Substitutions in an antibody Fv modelled against a Yokenella regensburgei RelE/ParE family toxin

The starting design was an antibody Fv that sat across helices and strands of its target, a type II toxin-antitoxin system RelE/ParE family toxin from Yokenella regensburgei.

Target sequence: MMKYLSFIETPLFSRDRHSVMEEDEFQELQSYLLEHHEHGYVIAGTGGCQKIRWSRRNVAGKRGGIRVIYYVRLCSEKIYLLMVYPKNVKDDLTEKEKQAIAKVIHTLR

Starting design: VH: QVQLVQSGAEVKKPGSSVKVSCKASGGTFSRYVISWVRQAPGQGLEWMGGIFPFVDGTNYAQKFQGRVTITADESTSTAYMELSSLRSEDTAVYYCARERLRLYTNRLDYWGRGTLVTVSS VL: DIQMTQSPSTLSASVGDRVTITCRASEGILDQLAWYQQKPGKAPKLLIYKADTLQSGVPSRFSGSRSGTEFTLTISSLQPDDFATYYCQQLLKTPKTFGGGTKVEIK

The predicted pose of the binder on its target:
Amino acid sequence: MMKYLSFIETPLFSRDRHSVMEEDEFQELQSYLLEHHEHGYVIAGTGGCQKIRWSRRNVAGKRGGIRVIYYVRLCSEKIYLLMVYPKNVKDDLTEKEKQAIAKVIHTLR
Amino acid sequence: QVQLVQSGAEVKKPGSSVKVSCKASGGTFSRYVISWVRQAPGQGLEWMGGIFPFVDGTNYAQKFQGRVTITADESTSTAYMELSSLRSEDTAVYYCARERLRLYTNRLDYWGRGTLVTVSS
Amino acid sequence: DIQMTQSPSTLSASVGDRVTITCRASEGILDQLAWYQQKPGKAPKLLIYKADTLQSGVPSRFSGSRSGTEFTLTISSLQPDDFATYYCQQLLKTPKTFGGGTKVEIK
Repeated sequence: MMKYLSFIETPLFSRDRHSVMEEDEFQELQSYLLEHHEHGYVIAGTGGCQKIRWSRRNVAGKRGGIRVIYYVRLCSEKIYLLMVYPKNVKDDLTEKEKQAIAKVIHTLR
Repeated sequence: QVQLVQSGAEVKKPGSSVKVSCKASGGTFSRYVISWVRQAPGQGLEWMGGIFPFVDGTNYAQKFQGRVTITADESTSTAYMELSSLRSEDTAVYYCARERLRLYTNRLDYWGRGTLVTVSS
Repeated sequence: DIQMTQSPSTLSASVGDRVTITCRASEGILDQLAWYQQKPGKAPKLLIYKADTLQSGVPSRFSGSRSGTEFTLTISSLQPDDFATYYCQQLLKTPKTFGGGTKVEIK
């Protein structure tokens, strides 16, 4: 029996999302994650967080990439949206950032 | 704008089934969960389950698992709730409501008027 | 299942009174709580979502707050239109349980 997942945004995600995508594109990102969340890259050292690449439609028609960091907790039917940022601002998470995310994930249990 | 139009009142005998419809207009049907909530006379609200048409996914309250079936028809923008093996305790007003799945928008923001289902011998 | 303990079950008040209604969740639900108003024979009406955010078109005399797992609906100055039953609902986990309701009656 198929269940549906729903979303929870961290305050950090909500703040930064407004600077990187419009509401309509955010709805498309959510639709993508509902179907494809299992295909994200698992980030070592974070307690199971995943990363995907997202191509923004409205950034001057460029294939400008952003990264979305999320955590799926199937037992509560949730996708936690943790971070979002443009690729040109940040390449990969630092070890300090990975540790901070791991702490956040621990509190979501 | 957003409207949820439910089917009319029904009188049923114990042991039978009822199927209530909820037609949505004024929005993109597939992008929202349609939730079903019932209220027995003089009682509080009880969440039964919901359907997210985009993924054809359903979540049910365990209390109703095995007796309730929630479906949707995207071509008519209509959700259905079917409750089987009816008992007198199932006498209630059955509401459909629209639910958003985001943290900052999760809420039942639009409700149907309700469908009274009366179960009596 | 997350239990939502709502209090009081009934309260009597006069026009102009400050009214406070409380819901306590049996476990953490973050800010995933909504408040609804229901009048006899009518469907519930959304007042507040995300614990403290007013739904569009709802008068500013309504407000919500959160302290841990305890949530409060406040009506700063009760109006005649506010005599109704109020429900909280958690929307974090299935089933999306409601509190038992608070009937606000004229004194």

Residues are numbered sequentially along each chain, and binder residues are marked VH or VL. VH Val33 and CDR-H2 gathered around target Tyr4, with CDR-H2 also covering the helix bearing Ser31, Leu34 and Glu35. CDR-H3 reached target Glu9, Glu23, Phe26 and Gln30, while CDR-L3 hydrogen-bonded to target Glu77 and Lys78. All structures and outcomes came from computation, not experiment. Each round was compared with the parent sequence, the best design up to that point.

Round 1 changed VH Gly50 to Asp and VH Leu103 to Ile. The glycine had grazed target Tyr4, and the leucine had packed against target Glu9. Computed binding went down sharply, and no reliable pose emerged. A charge beside Tyr4 or a β-branched residue in CDR-H3 may have fitted poorly, but the two were not separated.

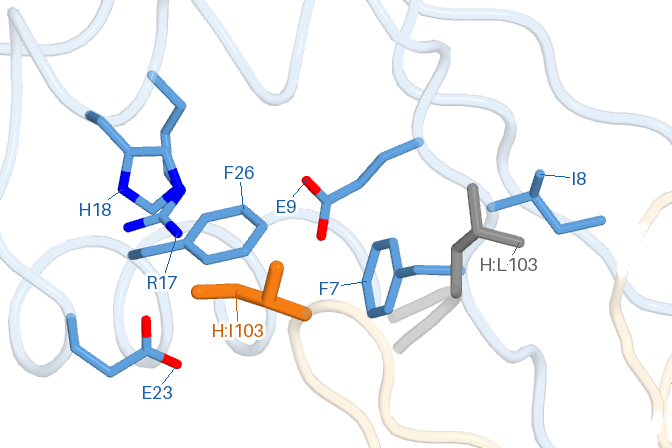
VH Leu103 to Ile, overlaid on the parent pose near target Glu9 and Phe26, with the old side chain gray, the new one orange and target residues blue. Only one of the repeated predictions is pictured each time, with dashes for its possible hydrogen bonds; the text counts only contacts that most of the models share.

Round 2 combined VH Arg31 to His with VH Ile51 to Thr, at positions that had lightly touched target Gln27 and Tyr4, respectively. Predicted affinity was essentially unchanged, and the parent was kept. The histidine brushed target Ser31 and the threonine still brushed Tyr4, suggesting that neither position bore much load.

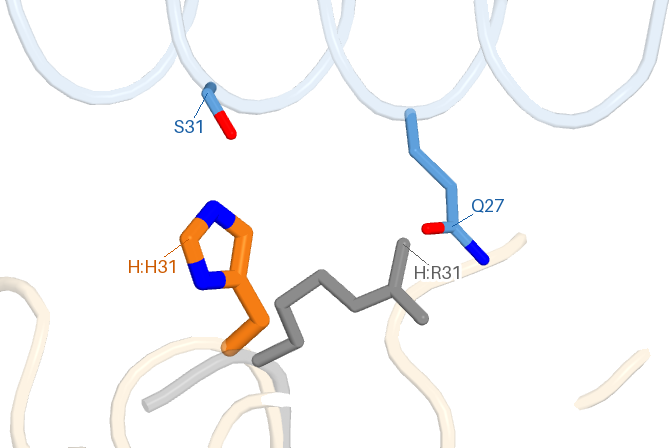
VH Arg31 to His beside target Gln27 and Ser31.

In round 3, VH Arg102 to Pro replaced a CDR-H3 residue that formed a salt bridge with target Glu23 and packed on Phe26 and Gln30, but lay near the like-charged Arg17. The substitution was predicted to boost binding and was carried forward. Proline only skimmed Glu23 and Gln30, while VH Tyr104 gained packing on target Phe7. Relief of repulsion and a stiffer loop may have outweighed the lost salt bridge.

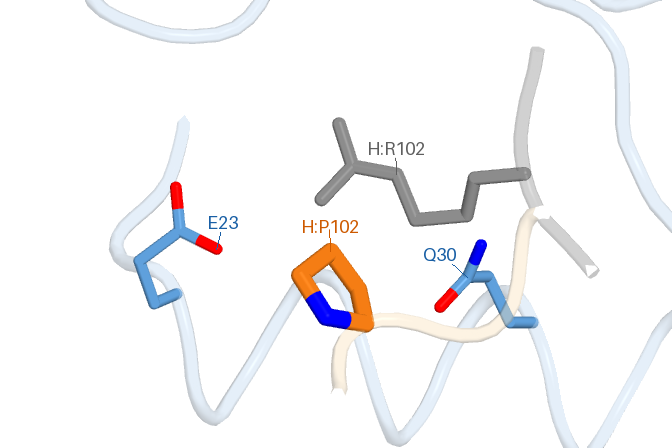
VH Arg102 to Pro near target Glu23 and Gln30, with the old binder overlaid on the new pose.

Round 4 changed VH Val33 to Trp, where the CDR-H1 valine had rested against target Tyr4. By the model, the variant was far less likely to bind, and it could not be placed with confidence. The indole was probably too large for the space beside Tyr4.

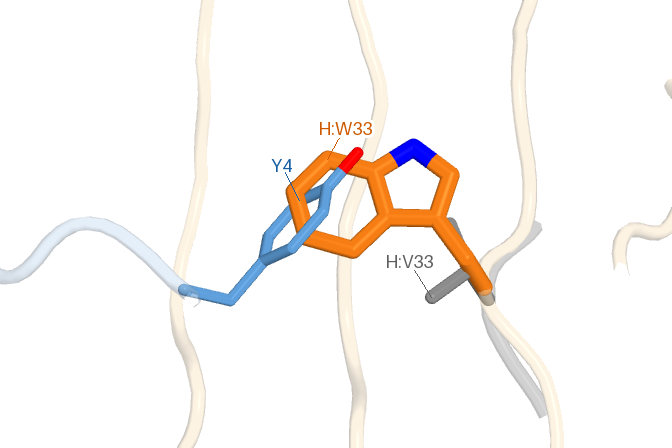
VH Val33 to Trp, overlaid on the parent pose at target Tyr4.

Round 5 paired VH Phe54 to Trp with VH Tyr104 to Phe. The phenylalanine had covered target Ser31, Leu34 and Glu35; the tyrosine had packed on target Phe7, Glu9 and Phe26 and hydrogen-bonded to Glu9. Predicted affinity fell steeply. The tryptophan kept Ser31 and hydrogen-bonded to Glu35 but left Leu34, and VH Phe104 retained only Phe7. Lost packing at either site could have been responsible.

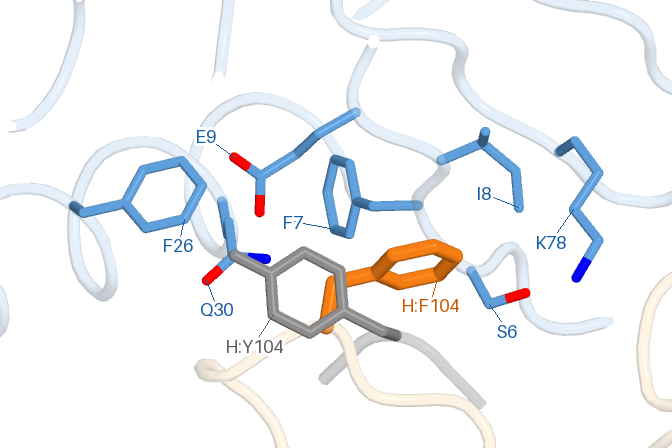
VH Tyr104 to Phe among target Phe7, Glu9 and Phe26.

Round 6 introduced VH Phe52 to Tyr and VL Thr94 to Ser. The original residues had, respectively, packed on target Tyr4 and Leu34 and hydrogen-bonded to target Glu77. The pair was expected to reduce affinity. Both new residues kept those contacts and VL Lys93 gained target Ser76, but VH Phe54 lost target Leu34 and VH Tyr104 lost its packing on Glu9. The cost may have come from displaced neighbours.

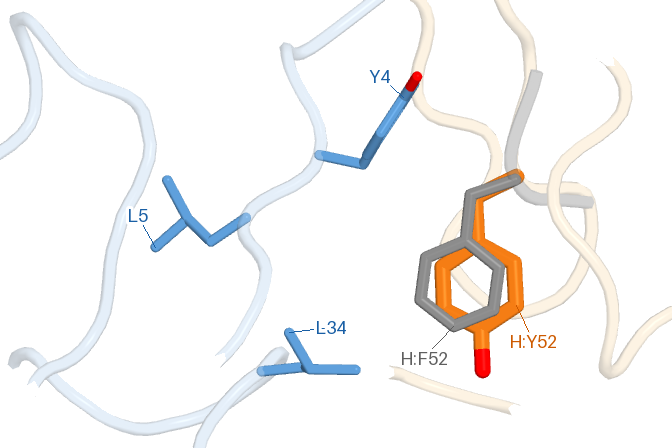
VH Phe52 to Tyr beside target Tyr4 and Leu34.

Round 7 made VH Gly57 to Trp and VL Leu92 to Gln. The glycine had lain loosely along target Met2, Lys3 and Tyr4, and the leucine had skimmed target Ile8, Ser76, Lys78 and Tyr80. Computed binding dropped greatly, with no dependable pose. Crowding of the target's N-terminal segment was plausible, although the VL substitution may have contributed.

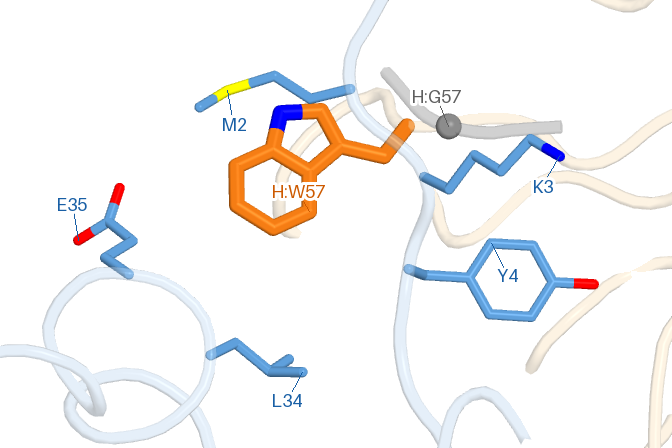
VH Gly57 to Trp near target Met2, Lys3 and Tyr4.

Round 8 changed VH Phe52 to Leu, at the contact with target Tyr4 and Leu34, and VH Leu101 to Phe, where there had been only a glancing contact with target Gln27. Predicted affinity rose, and both entered the parent sequence. VH Leu52 kept only Tyr4, and VH Phe101 found no stable partner. VL Lys93 gained target Ser76, while VH Tyr104 lost packing on Phe7. These contacts did not explain the gain.

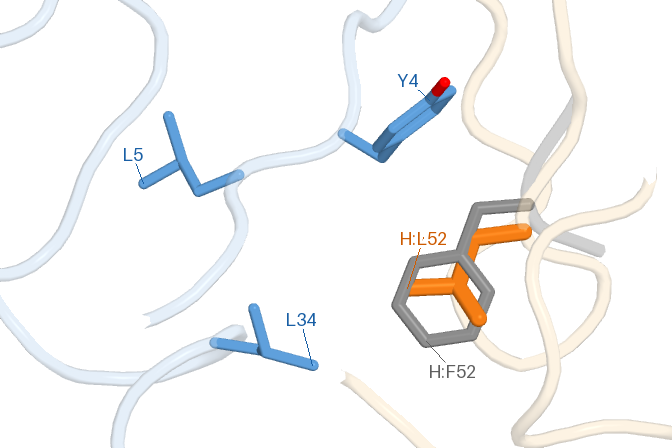
VH Phe52 to Leu beside target Tyr4 and Leu34.

Round 9 tested VH Val33 to Met and VH Thr105 to Ser, whose original side chains had packed on target Tyr4 and Ser6, respectively. Together they were predicted to diminish binding. Methionine still met Tyr4 and VH Leu103 gained a backbone hydrogen bond to target Gln30, but the serine only grazed Ser6 and Phe7. Looser strand packing or the longer side chain at Tyr4 may have been to blame.

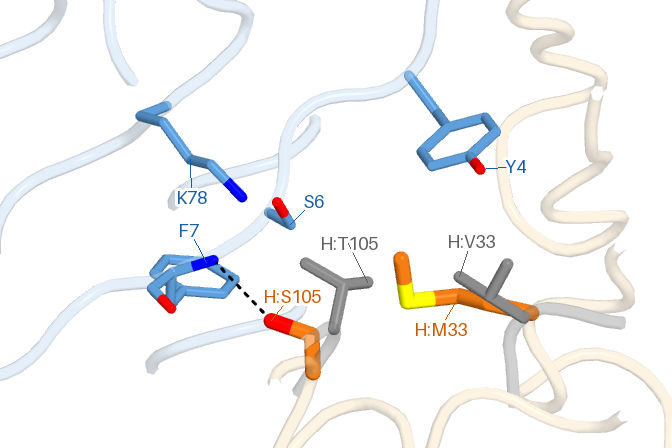
VH Thr105 to Ser and VH Val33 to Met near target Tyr4, Ser6 and Phe7.

In round 10, VH Thr105 to Tyr and VL Thr94 to His replaced the threonines that packed on target Ser6 and hydrogen-bonded to target Glu77. Computed binding went down. The tyrosine left Ser6 and just reached target Arg17; the histidine kept the Glu77 bond and added packing on Tyr4. VL Leu91 lost its backbone hydrogen bond to target Lys78 and VL Lys93 left Ser76, suggesting that the larger residues had shifted CDR-L3.

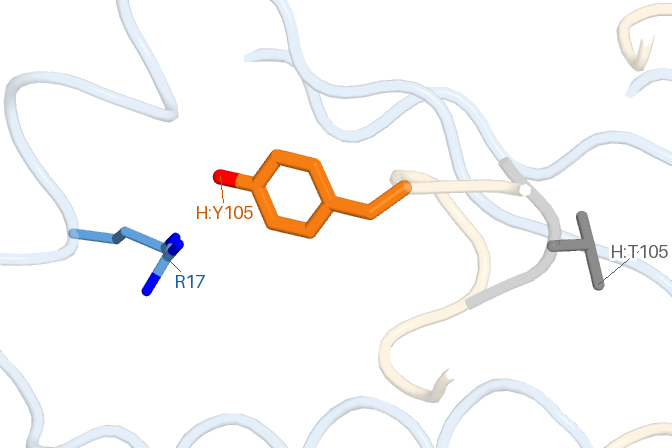
VH Thr105 to Tyr near target Arg17, with the old binder overlaid on the new pose.

Round 11 changed only VH Gly57 to Leu, at the light contact with target Met2, Lys3 and Tyr4. The model rated this variant less likely to bind. Leucine packed on those residues, but the main-chain hydrogen bond between VH Thr58 and target Met2 disappeared. As may have happened with tryptophan, a side chain here seemed to obstruct the close approach of the backbones.

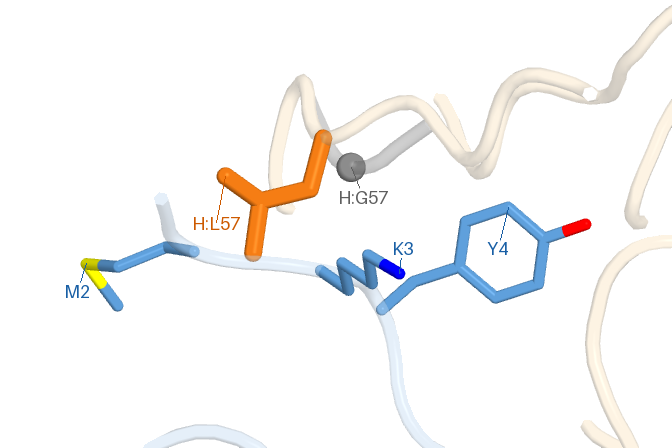
VH Gly57 to Leu against target Met2, Lys3 and Tyr4.

Round 12 combined VH Arg31 to Lys with VL Leu91 to His. The arginine had by then formed a hydrogen bond to target Ser31, and the leucine backbone one to target Lys78. The pair was expected to enhance affinity and was retained. Lysine only brushed Ser31, and histidine kept the backbone bond. VH Phe101 gained target Glu23, and VH Leu103 packed on Gln27 and formed a backbone hydrogen bond to Gln30, although VH Pro102 left Gln27 and VL Lys93 left Ser76. The benefit may have been indirect, through better seating of CDR-H3 on the helix.

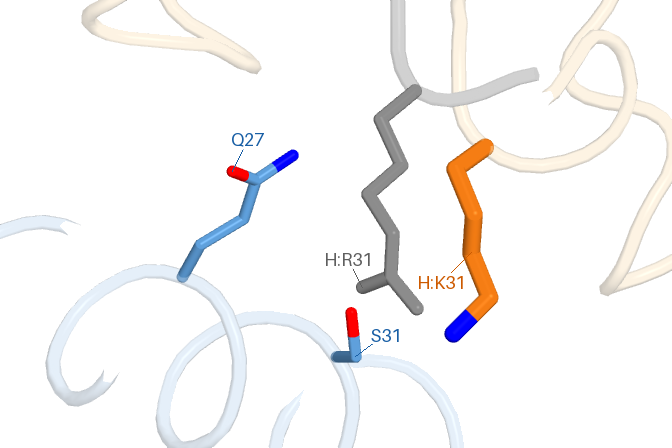
VH Arg31 to Lys beside target Gln27 and Ser31.

Round 13 made VH Arg100 to Lys and VH Tyr104 to Gly. The arginine had no persistent target contact, whereas the tyrosine packed on target Phe7, Gln30 and Leu34 and shared a main-chain hydrogen bond with Phe7. Computed binding went up, making this the parent sequence. Glycine preserved that bond. VH Lys31, Leu52 and Phe101 gained packing on target Ser31, Leu34 and Phe26, respectively, while VH Val55 lost Leu34. Removing the ring may have let the loops settle, though neither substitution was tested alone.

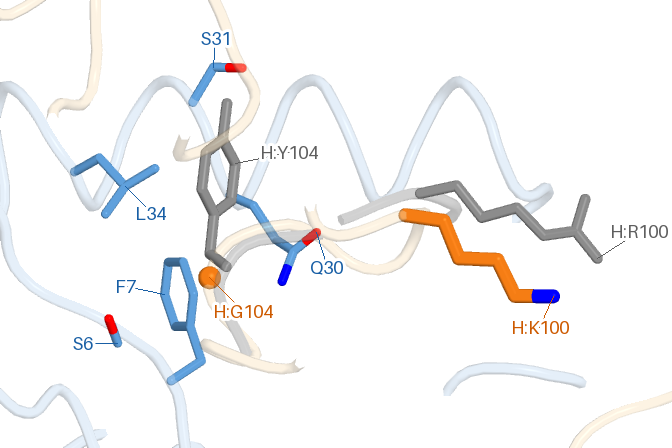
VH Tyr104 to Gly and VH Arg100 to Lys, with target Phe7, Gln30 and Leu34.

Round 14 changed VH Gly104 to Pro, at the main-chain link to target Phe7. Predicted affinity fell markedly. Proline kept the link, added a backbone hydrogen bond to target Ser6 and packed on Ser6, Phe7 and Leu34. VH Val55 and Pro102 also regained contacts, but VH Lys31, Leu52 and Phe101 lost packing on target Ser31, Leu34 and Glu23, respectively. Since tyrosine had been accommodated, backbone restriction was a likelier cause than size.

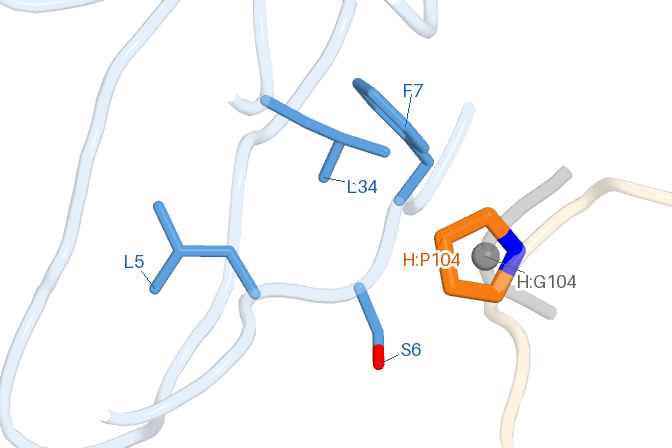
VH Gly104 to Pro among target Ser6, Phe7 and Leu34.

In round 15, VH Asn106 to Ala altered a residue hydrogen-bonded to target Ser6. This was predicted to diminish binding. Alanine made no lasting contact, VH Lys31 lost its hydrogen bond to target Ser31, and VH Phe101 and Leu103 lost packing on target Phe26 and Gln27. The amide probably helped to hold CDR-H3 in position.

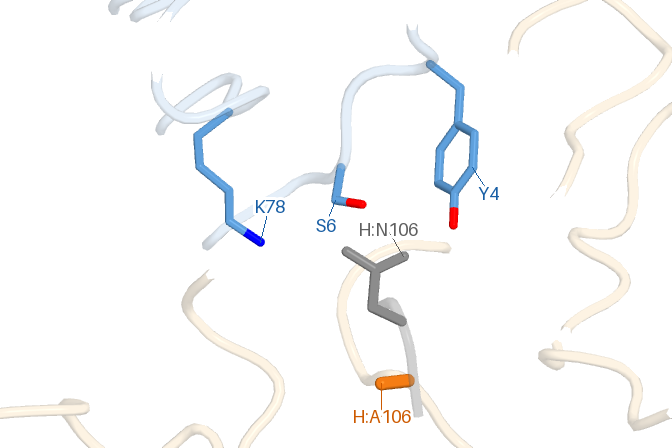
VH Asn106 to Ala near target Ser6.

Round 16 paired VH Val33 to Asn with VH Phe101 to Leu. The valine had packed on target Tyr4, and the phenylalanine on target Glu23, Phe26 and Gln27. The variant was much less likely to bind, by the model. Asparagine packed on and hydrogen-bonded to Tyr4, but leucine had no consistent contact, and VH Lys31 and Leu52 lost packing on target Ser31 and Leu34. Either the missing aromatic ring or polarity beside Tyr4 could have accounted for this.

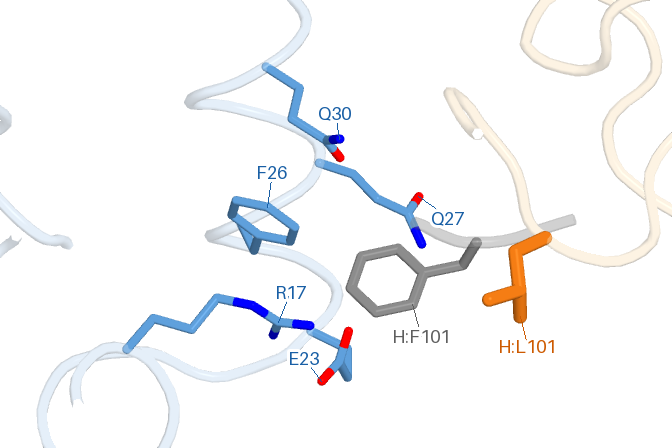
VH Phe101 to Leu near target Glu23, Phe26 and Gln27.

The best design overall came from round 13, with a confidently modelled interface and predicted binding far above that of the start. It carried VH Arg31 to Lys, Phe52 to Leu, Arg100 to Lys, Leu101 to Phe, Arg102 to Pro and Tyr104 to Gly, together with VL Leu91 to His.

Final design: VH: QVQLVQSGAEVKKPGSSVKVSCKASGGTFSKYVISWVRQAPGQGLEWMGGILPFVDGTNYAQKFQGRVTITADESTSTAYMELSSLRSEDTAVYYCAREKFPLGTNRLDYWGRGTLVTVSS VL: DIQMTQSPSTLSASVGDRVTITCRASEGILDQLAWYQQKPGKAPKLLIYKADTLQSGVPSRFSGSRSGTEFTLTISSLQPDDFATYYCQQHLKTPKTFGGGTKVEIK

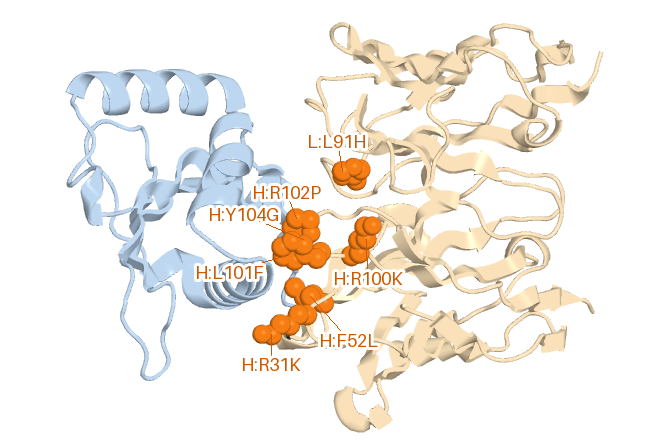
The whole final complex, with the target pale blue, the binder pale orange and side chains that differ from the start as orange spheres.

The predictions favored compact hydrophobic residues around target Tyr4, namely VH Val33 and Leu52, with VH Asn59 bonding to its backbone and VH Phe54 covering target Ser31 and Leu34. Along the target helix from Glu23 to Gln30, they favored the nonpolar run of VH Phe101, Pro102 and Leu103. Glycine suited VH 57 and 104, where main-chain hydrogen bonds joined VH Thr58 to target Met2 and VH Gly104 to target Phe7. Small polar residues served the target strands: VH Asn106 at Ser6 and VL Thr94 at Glu77, beside the VL Lys96 salt bridge to Glu77 and the VL His91 backbone bond to Lys78. The predictions disfavored bulk at VH 33 and 57, arginine at VH 102, proline at VH 104 and loss of the VH 106 amide. Extra local contacts were no advantage in the models when they came at the expense of neighbouring ones.